# Fitting a minibinder to a thioredoxin-like fold

How can a small protein hold on to a surface that is partly oily, partly charged and partly bare backbone? Nonpolar groups need covering, while any polar group that loses its water needs a new partner. That was the problem posed by this site on a thioredoxin-like fold domain-containing protein from Sulfuriflexus mobilis.

The target sequence: MKLVLLLAGPYSSCVKTQQIWQETCTKQNIELEVIDLEHTQGQALADRLNLKSFPALILSQKVIAVGNPDKQKAEKIMAGLIANAAR

The starting binder, 71 residues long: MTEEELERYERIFRYLARQLVRRNGKDANFELKIFDENGNIVAALVSKKGRHFLYAYDGKKRVLKREIEID

Folding the sequences together gives this model.
Amino acid sequence: MKLVLLLAGPYSSCVKTQQIWQETCTKQNIELEVIDLEHTQGQALADRLNLKSFPALILSQKVIAVGNPDKQKAEKIMAGLIANAAR
Amino acid sequence: MTEEELERYERIFRYLARQLVRRNGKDANFELKIFDENGNIVAALVSKKGRHFLYAYDGKKRVLKREIEID
Repeated sequence: MKLVLLLAGPYSSCVKTQQIWQETCTKQNIELEVIDLEHTQGQALADRLNLKSFPALILSQKVIAVGNPDKQKAEKIMAGLIANAAR
Repeated sequence: MTEEELERYERIFRYLARQLVRRNGKDANFELKIFDENGNIVAALVSKKGRHFLYAYDGKKRVLKREIEID
């Protein structure tokens, strides 16, 4: 399972979110790719998925979460993803 | 929010809005939003009836409203 985190930049609005998702993924040995919206790859992804709100967490071309969860919320989301993958 | 941060958000919004206009027409209605770590909007683009408005916020306070052209 590989997650993609699509960020609007390295600014204060996104730095903490990247840290939280990276820590959450590392705890579960899940790969996280971080993509910047100003990069061509990020723009193409946002366009393909018709994304309108950022930051966004993506799994297999589906938006899983939008915004900036705290650590507890990120862990709950991760637990749900792992449970669904075990089905 | 810095001027550099706002210019970056405007560039992102212009790209995405151009794609939405190309796909859905010049009069498409949509909103683009970027959130801060407290769940507040830091920047938004609101498009309605062919008009496009860029907004910036500091916390819950709007500090910018500016009409822009999407081409």

All structures and binding effects here were predicted by computation, and none should be taken as an experimental finding.

The binder began with its first helix lying along target residues Y11, L37, Q43 and D47. Its first strand paired with the backbone of target K52 and F54, and the following loop reached target N68. Each variant was built on the current lead, the best design up to that point, and compared with it.

## 1. L to I at position 32, E to P at position 37

In the binder's first strand, L32 rested against target K52, while E37, in the loop, touched target K16. With both substitutions, predicted affinity fell, and neither was kept.

I32 reached target F54 as well as K52, and P37 lay against target S13, but the backbone of binder F35 and D36 lost its hydrogen bonds to target N68. Proline may have distorted the loop, though the isoleucine could also have been responsible.

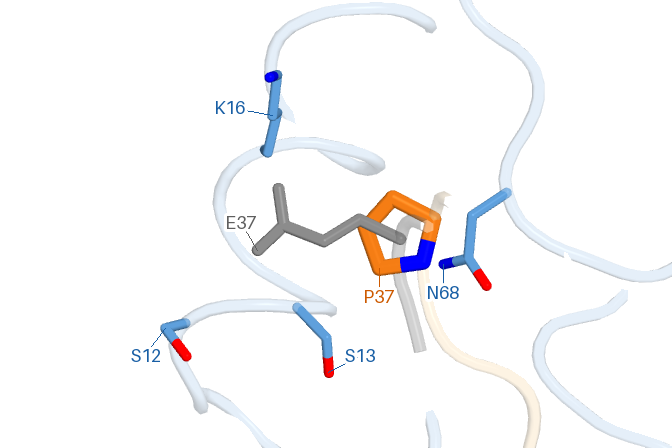
E to P at position 37 near target S13, K16 and N68, with the old side chain gray, the new one orange and target residues blue. These views use one predicted model apiece and draw its polar contacts as dashes; a bond that most other predictions lack is treated as absent in the text.

## 2. F to V at position 35, D to E at position 36

Binder F35 paired its backbone with target F54 and leaned on target V66. Its backbone, like that of D36, also bonded to target N68. The computed consequence for complex formation was a large loss, so the pair was dropped.

No reliable binding arrangement emerged. Shrinking the ring or lengthening the acid could each have upset the junction of strand and loop.

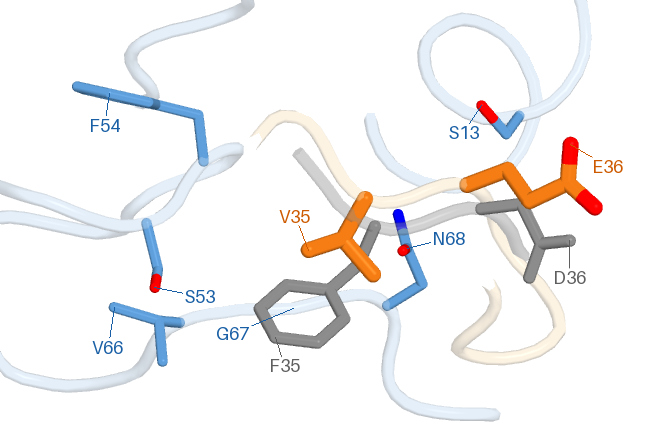
F to V at position 35 and D to E at position 36, with target F54, V66 and N68.

## 3. Y to M at position 15, Q to F at position 19

On the helix, binder Y15 met target Q43, and Q19 met target D47. In silico, this variant's affinity was on par with that of the current lead, which stayed.

M15 kept the Q43 contact and F19 spanned Q43 and D47, while binder Y9 lost its hydrogen bond to target S13. These polar target residues probably offered little reward for greasier partners.

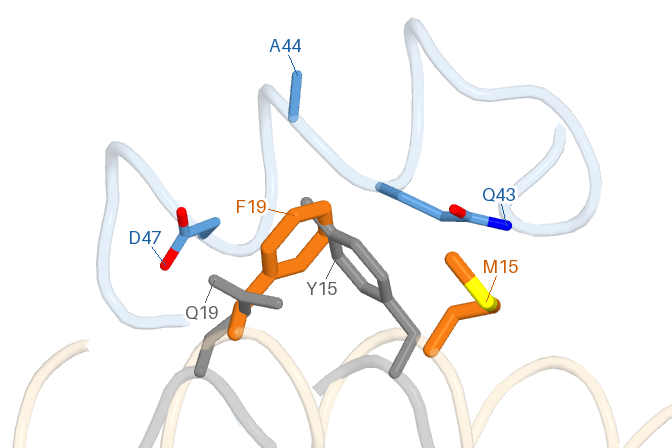
Y to M at position 15 and Q to F at position 19, beside target Q43, A44 and D47.

## 4. E to R at position 5, E to D at position 37

Binder E5, early in the helix, lay against target Y11, and E37 against target K16. With these substitutions, affinity was expected to stay put, and the lead was unchanged.

R5 still touched Y11. D37 formed hydrogen bonds along target S13 to T17, largely to backbone, but binder F35 lost its hold on target V66 and N68, and Y9 its bond to S13. The gains and losses may have cancelled.

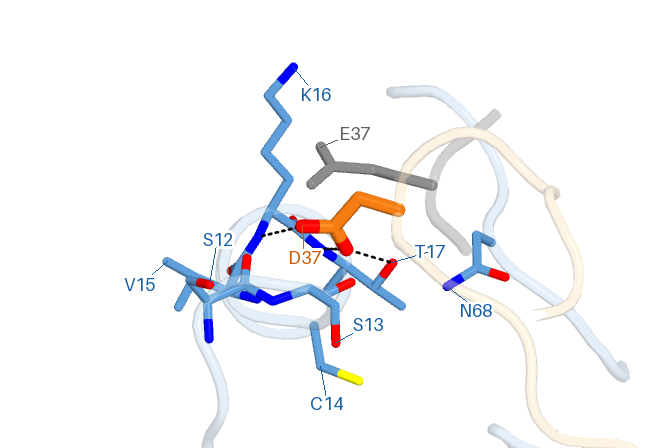
E to D at position 37, alongside target S12 through T17 and N68.

## 5. E to P at position 4, D to F at position 36

Binder E4 only grazed target Y11, and D36 bonded through its backbone to target N68. The modelled result was a steep loss of binding, and both substitutions were discarded.

The variant had no dependable pose. Proline can disturb a helix, and phenylalanine cannot make an aspartate's side-chain hydrogen bonds, so either was a possible cause.

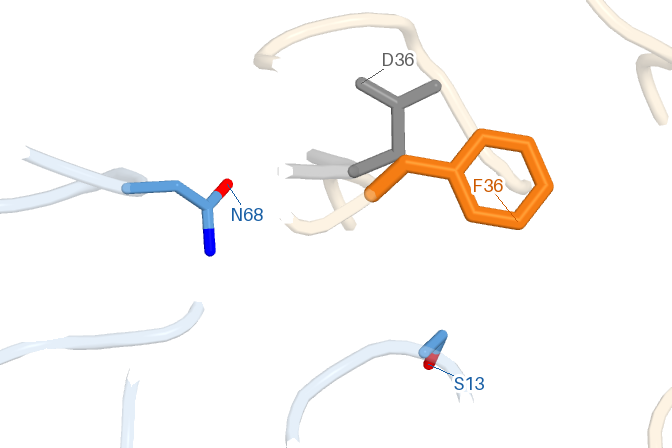
D to F at position 36, with target S13 and N68.

## 6. E to F at position 4, E to Y at position 5

Both binder glutamates sat by target Y11, E4 at a distance and E5 in direct contact. In silico, affinity dropped far below the current lead's, and the variant was set aside.

Y5 kept the contact, but F4 found no stable partner. Binder R8 came off Y11, and Y9 lost target A8 and S13. The bulky rings may have displaced this end of the helix.

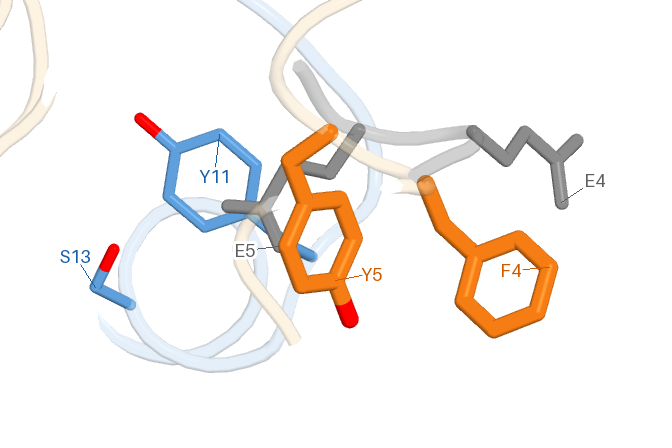
E to F at position 4 and E to Y at position 5, near target Y11 and S13.

## 7. R to H at position 8

On the helix, binder R8 lay against target Y11 and formed a salt bridge with target E38. With histidine there, predicted affinity stayed about level, so the lead kept arginine.

H8 touched target G9, Y11 and E38 and bonded to the backbone of target A8. A ring fitted against this loop apparently made up for the missing salt bridge.

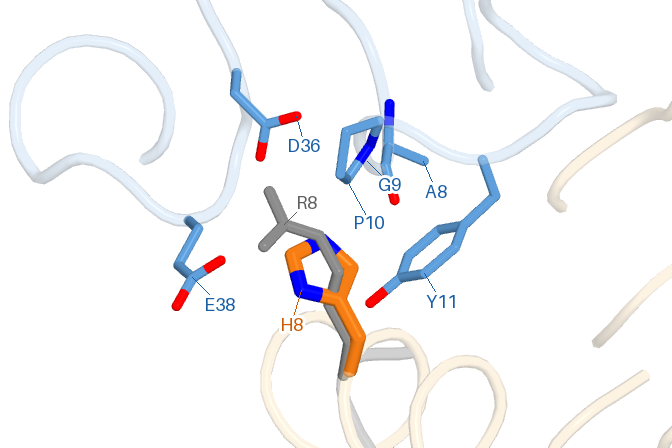
R to H at position 8, among target A8, G9, Y11 and E38.

## 8. L to I at position 32

This time binder L32, the strand residue against target K52, was changed alone. The computed effect on complex formation was a loss, and leucine stayed.

I32 again added a contact with target F54, and binder Y9 lost its bond to target S13. That bond had also vanished in neutral variants, so the contacts did not explain the decline. Branching nearer the backbone may simply have fitted less well.

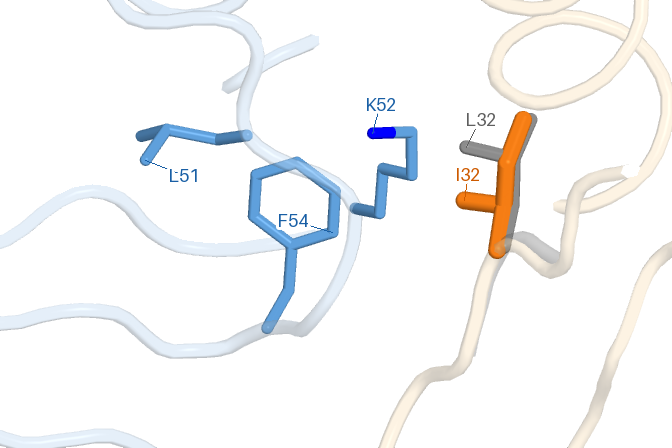
L to I at position 32, with target L51, K52 and F54.

## 9. D to R at position 36

Binder D36 engaged target N68 only through its backbone. In silico, the arginine variant's affinity fell far short of the current lead's, and it was not kept.

No credible pose was found, this time because of a single substitution. Glutamate, phenylalanine and arginine here had now all accompanied the same result. Aspartate often braces turns by bonding to nearby backbone, so it plausibly held the binder's loop in shape.

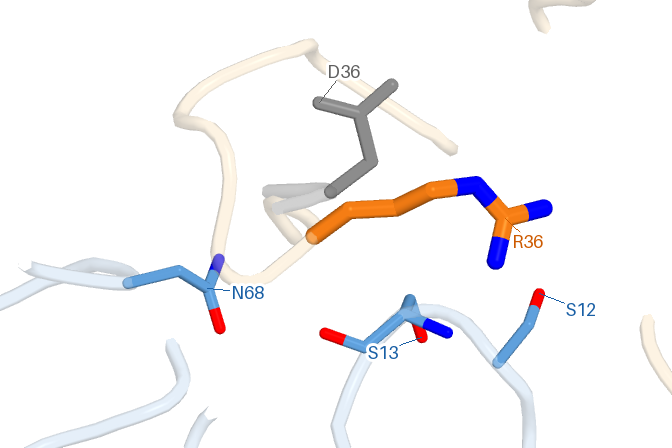
D to R at position 36, laid onto the earlier design's pose near target S12, S13 and N68.

## 10. E to K at position 31

In the first strand, binder E31 just brushed target K52. With its charge reversed, affinity was predicted to remain much the same, and the lead stood.

K31 was equally peripheral, which probably explained the indifference. Elsewhere, binder F35 touched target G67 and E37 formed a salt bridge with target K16, without evident benefit.

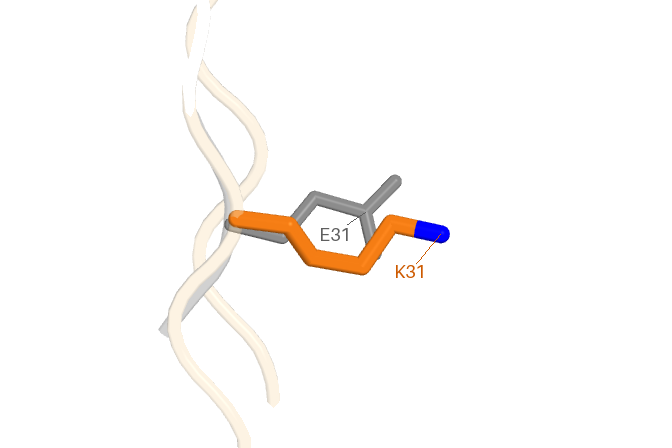
E to K at position 31, with no target residue near enough to be drawn.

## 11. E to Q at position 37, G to N at position 39

In the binder's loop, E37 touched target K16, while G39 had no consistent partner. The modelled consequence was a gain in binding, and this variant became the current lead.

Q37 hydrogen-bonded to target T17 and the backbone of S13. N39 rested on target N68 and bonded to its backbone. Amides can both donate and accept hydrogen bonds, which likely suited this polar patch, though the credit could not be divided between them.

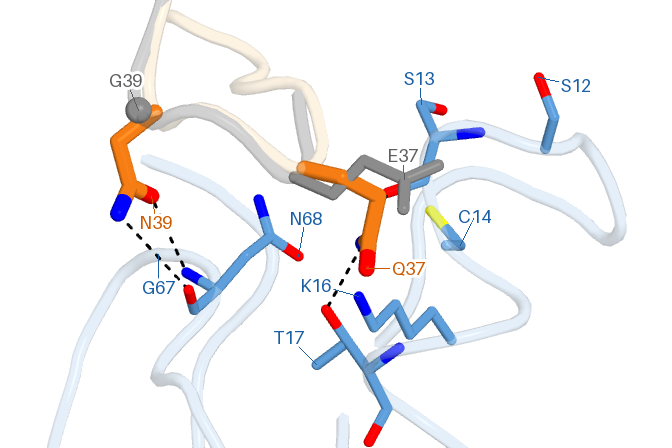
E to Q at position 37 and G to N at position 39, with target S13, K16, T17 and N68.

## 12. E to M at position 5, L to E at position 32

Binder E5 contacted target Y11 at one end of the site, and L32 contacted target K52 at the other. In silico, affinity declined sharply from the current lead's, and neither substitution survived.

The binder shifted. M5 only skimmed target P10, and E32 made no lasting contact. Binder Y15 gained partners, but Y9 and I12 left target A8. Although glutamate might seem a match for K52, leucine had probably been covering the lysine's hydrocarbon stem. The methionine's share remained unknown.

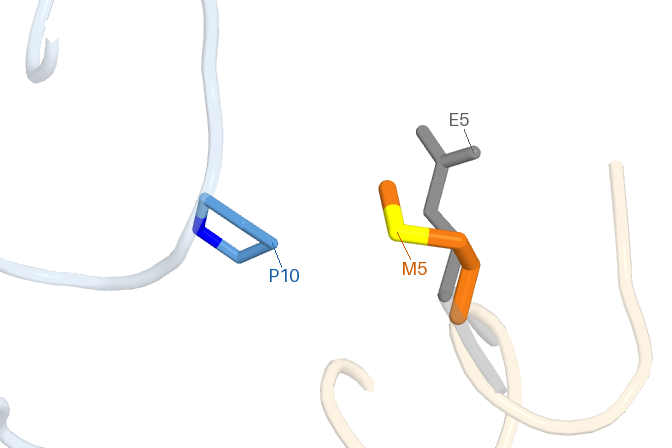
E to M at position 5 near target P10, with the old binder laid onto the new pose.

## 13. E to L at position 4, R to W at position 23

Binder E4 hardly reached target Y11. Late in the helix, R23 formed a salt bridge with target D47 and a hydrogen bond to target N50. With both replaced, predicted affinity decreased, and the lead was retained.

L4 had no steady partner, and W23 barely reached D47. Binder F30 also came off target K52, and N39 stopped resting on N68. Polar bonds had been surrendered with nothing in return, a possible cause, though neither substitution was tested alone.

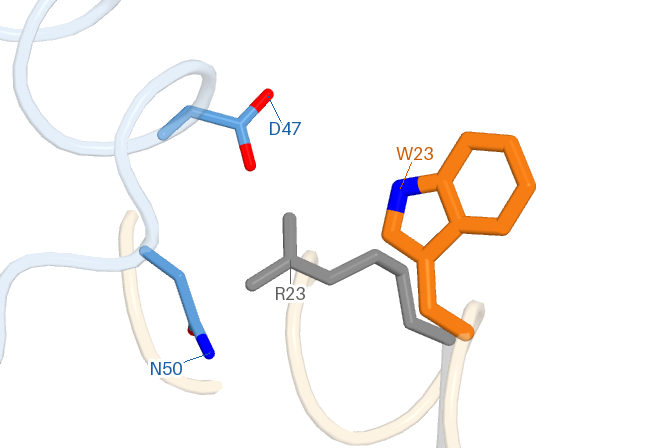
R to W at position 23, beside target D47 and N50.

## 14. V to K at position 42

Binder V42, in the second strand, had no regular contact with the target. The computed outcome of placing lysine there was stronger binding, and K42 joined the current lead.

K42 hydrogen-bonded to target S13, while binder Y9 gave up its own bond to that serine and Q37 left target K16. The long, flexible lysine apparently reached a polar partner that valine could neither reach nor bond with.

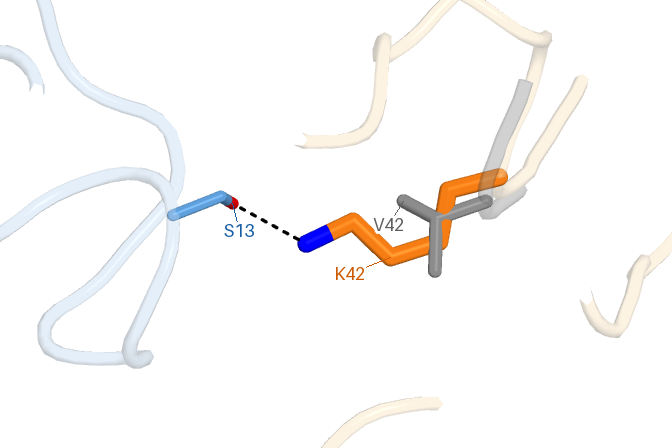
V to K at position 42, with target S13.

## 15. L to S at position 16

In the middle of the helix, binder L16 nestled against target A46 and F54. In silico, the serine variant bound less well than the current lead, so leucine remained.

S16 no longer held either partner, and a bond regained between binder Q37 and target T17 did not compensate. The small polar side chain probably left a hydrophobic patch uncovered.

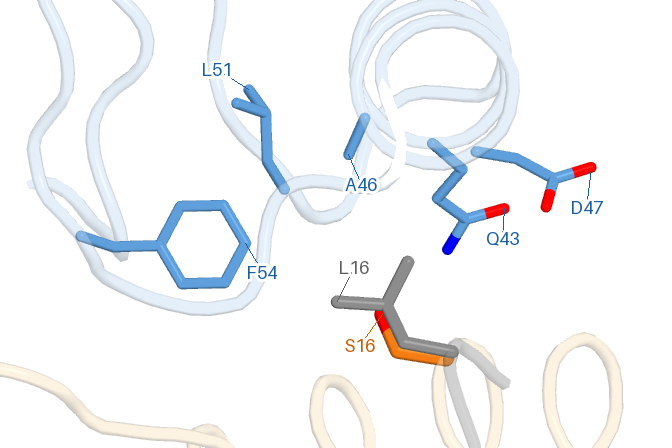
L to S at position 16, facing target A46, L51 and F54.

## 16. R to F at position 8, R to F at position 23

Binder R8 touched target P10 and Y11, hydrogen-bonded to Y11 and formed a salt bridge with E38. R23 engaged target D47 and N50. With phenylalanine at both positions, affinity was predicted to rise, and both were carried forward.

F8 spread across target A8, G9, Y11, L37 and E38, whereas F23 had no stable contact. Binder I12 moved from target E38 to Q43, and R11 lost its salt bridge to E38. Broad ring packing at position 8 seemed the likelier source of the gain, but no variant isolated it.

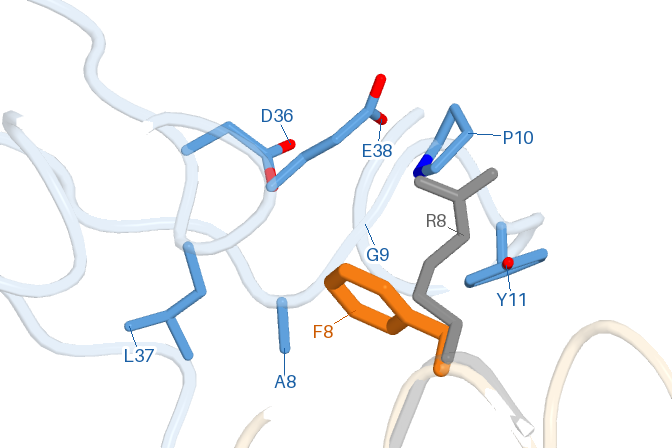
R to F at position 8, among target A8, G9, Y11, L37 and E38.

## 17. Q to E at position 37, N to D at position 39

By now binder Q37 simply rested on target S13, while N39 touched target N68 and bonded to its backbone. Turning both amides into acids made no appreciable difference to modelled binding, and the lead kept its amides.

E37 stayed on S13, and D39 preserved the backbone bond, though not the packing. In this setting, the contacts seemingly did not require neutral side chains.

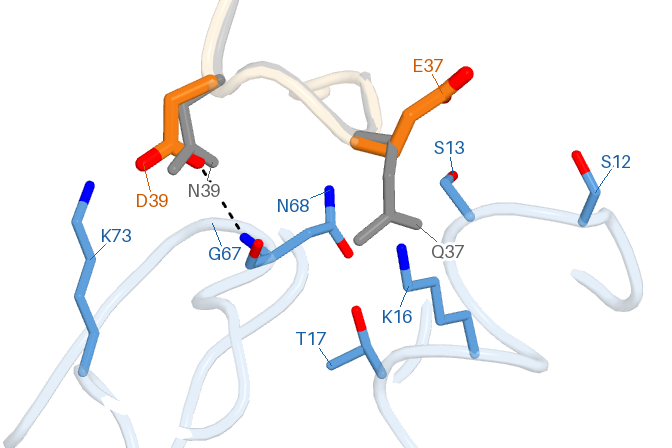
Q to E at position 37 and N to D at position 39, near target S13, K16, N68 and K73.

## 18. F to Y at position 35

Binder F35 lay against target G67, with its backbone bonded to target F54 and N68. In silico, the tyrosine variant's affinity matched the current lead's, and phenylalanine was retained.

Y35 reproduced these contacts. Its hydroxyl apparently found neither a partner nor an obstacle.

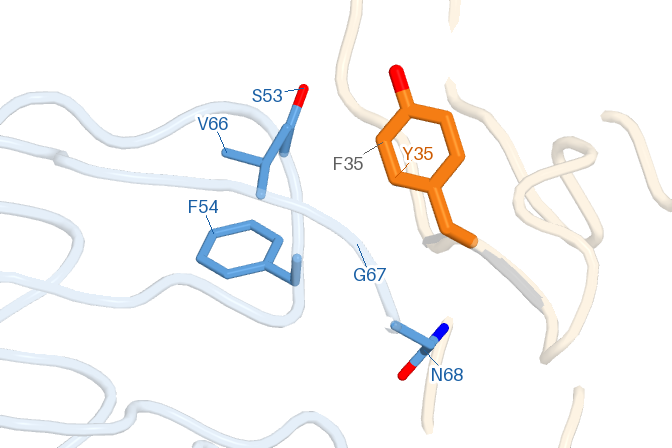
F to Y at position 35, with target F54, V66, G67 and N68.

## The resulting design

The best design was variant 16, which carried F8, F23, Q37, N39 and K42. It was predicted to bind far better than the starting design, with a confidently modelled interface.

Its sequence: MTEEELEFYERIFRYLARQLVRFNGKDANFELKIFDQNNNIKAALVSKKGRHFLYAYDGKKRVLKREIEID

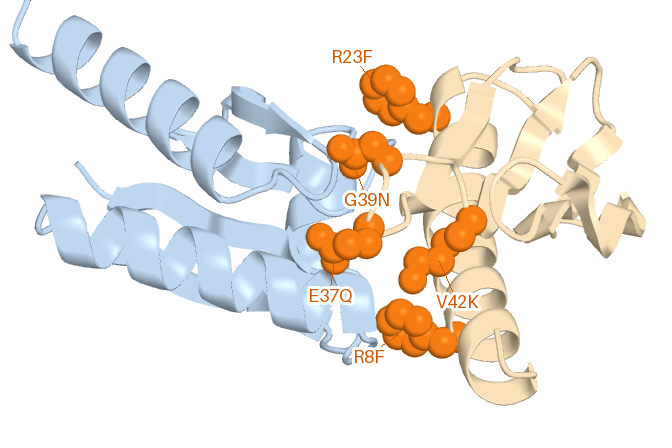
The whole final complex, with the target pale blue, the binder pale orange and side chains that differ from the start as orange spheres.

## What this target wants from a binder

The predictions favored a hydrophobic center built around a paired strand. Binder K33 and F35 supplied backbone bonds to target K52 and F54, while I12, L16, L20, F30, L32 and I34 covered the neighboring surface. Leucine was preferred at positions 16 and 32, and either phenylalanine or tyrosine served at 35. At position 8, the best design laid an aromatic ring against target Y11 and L37, and it needed no salt bridge from position 8 or 23.

Around the loop, the predictions favored aspartate at 36, lysine at 42 to reach target S13, and polar residues at 37 and 39, where acids did about as well as amides. Positions 15, 19 and 31 tolerated the changes tried.

They argued against replacing D36, shrinking L16 to serine, or putting isoleucine at 32. Glutamate at 32, proline at 4 or 37, and bulky nonpolar or aromatic residues at 4 and 5 also warranted caution, although each appeared only alongside another substitution.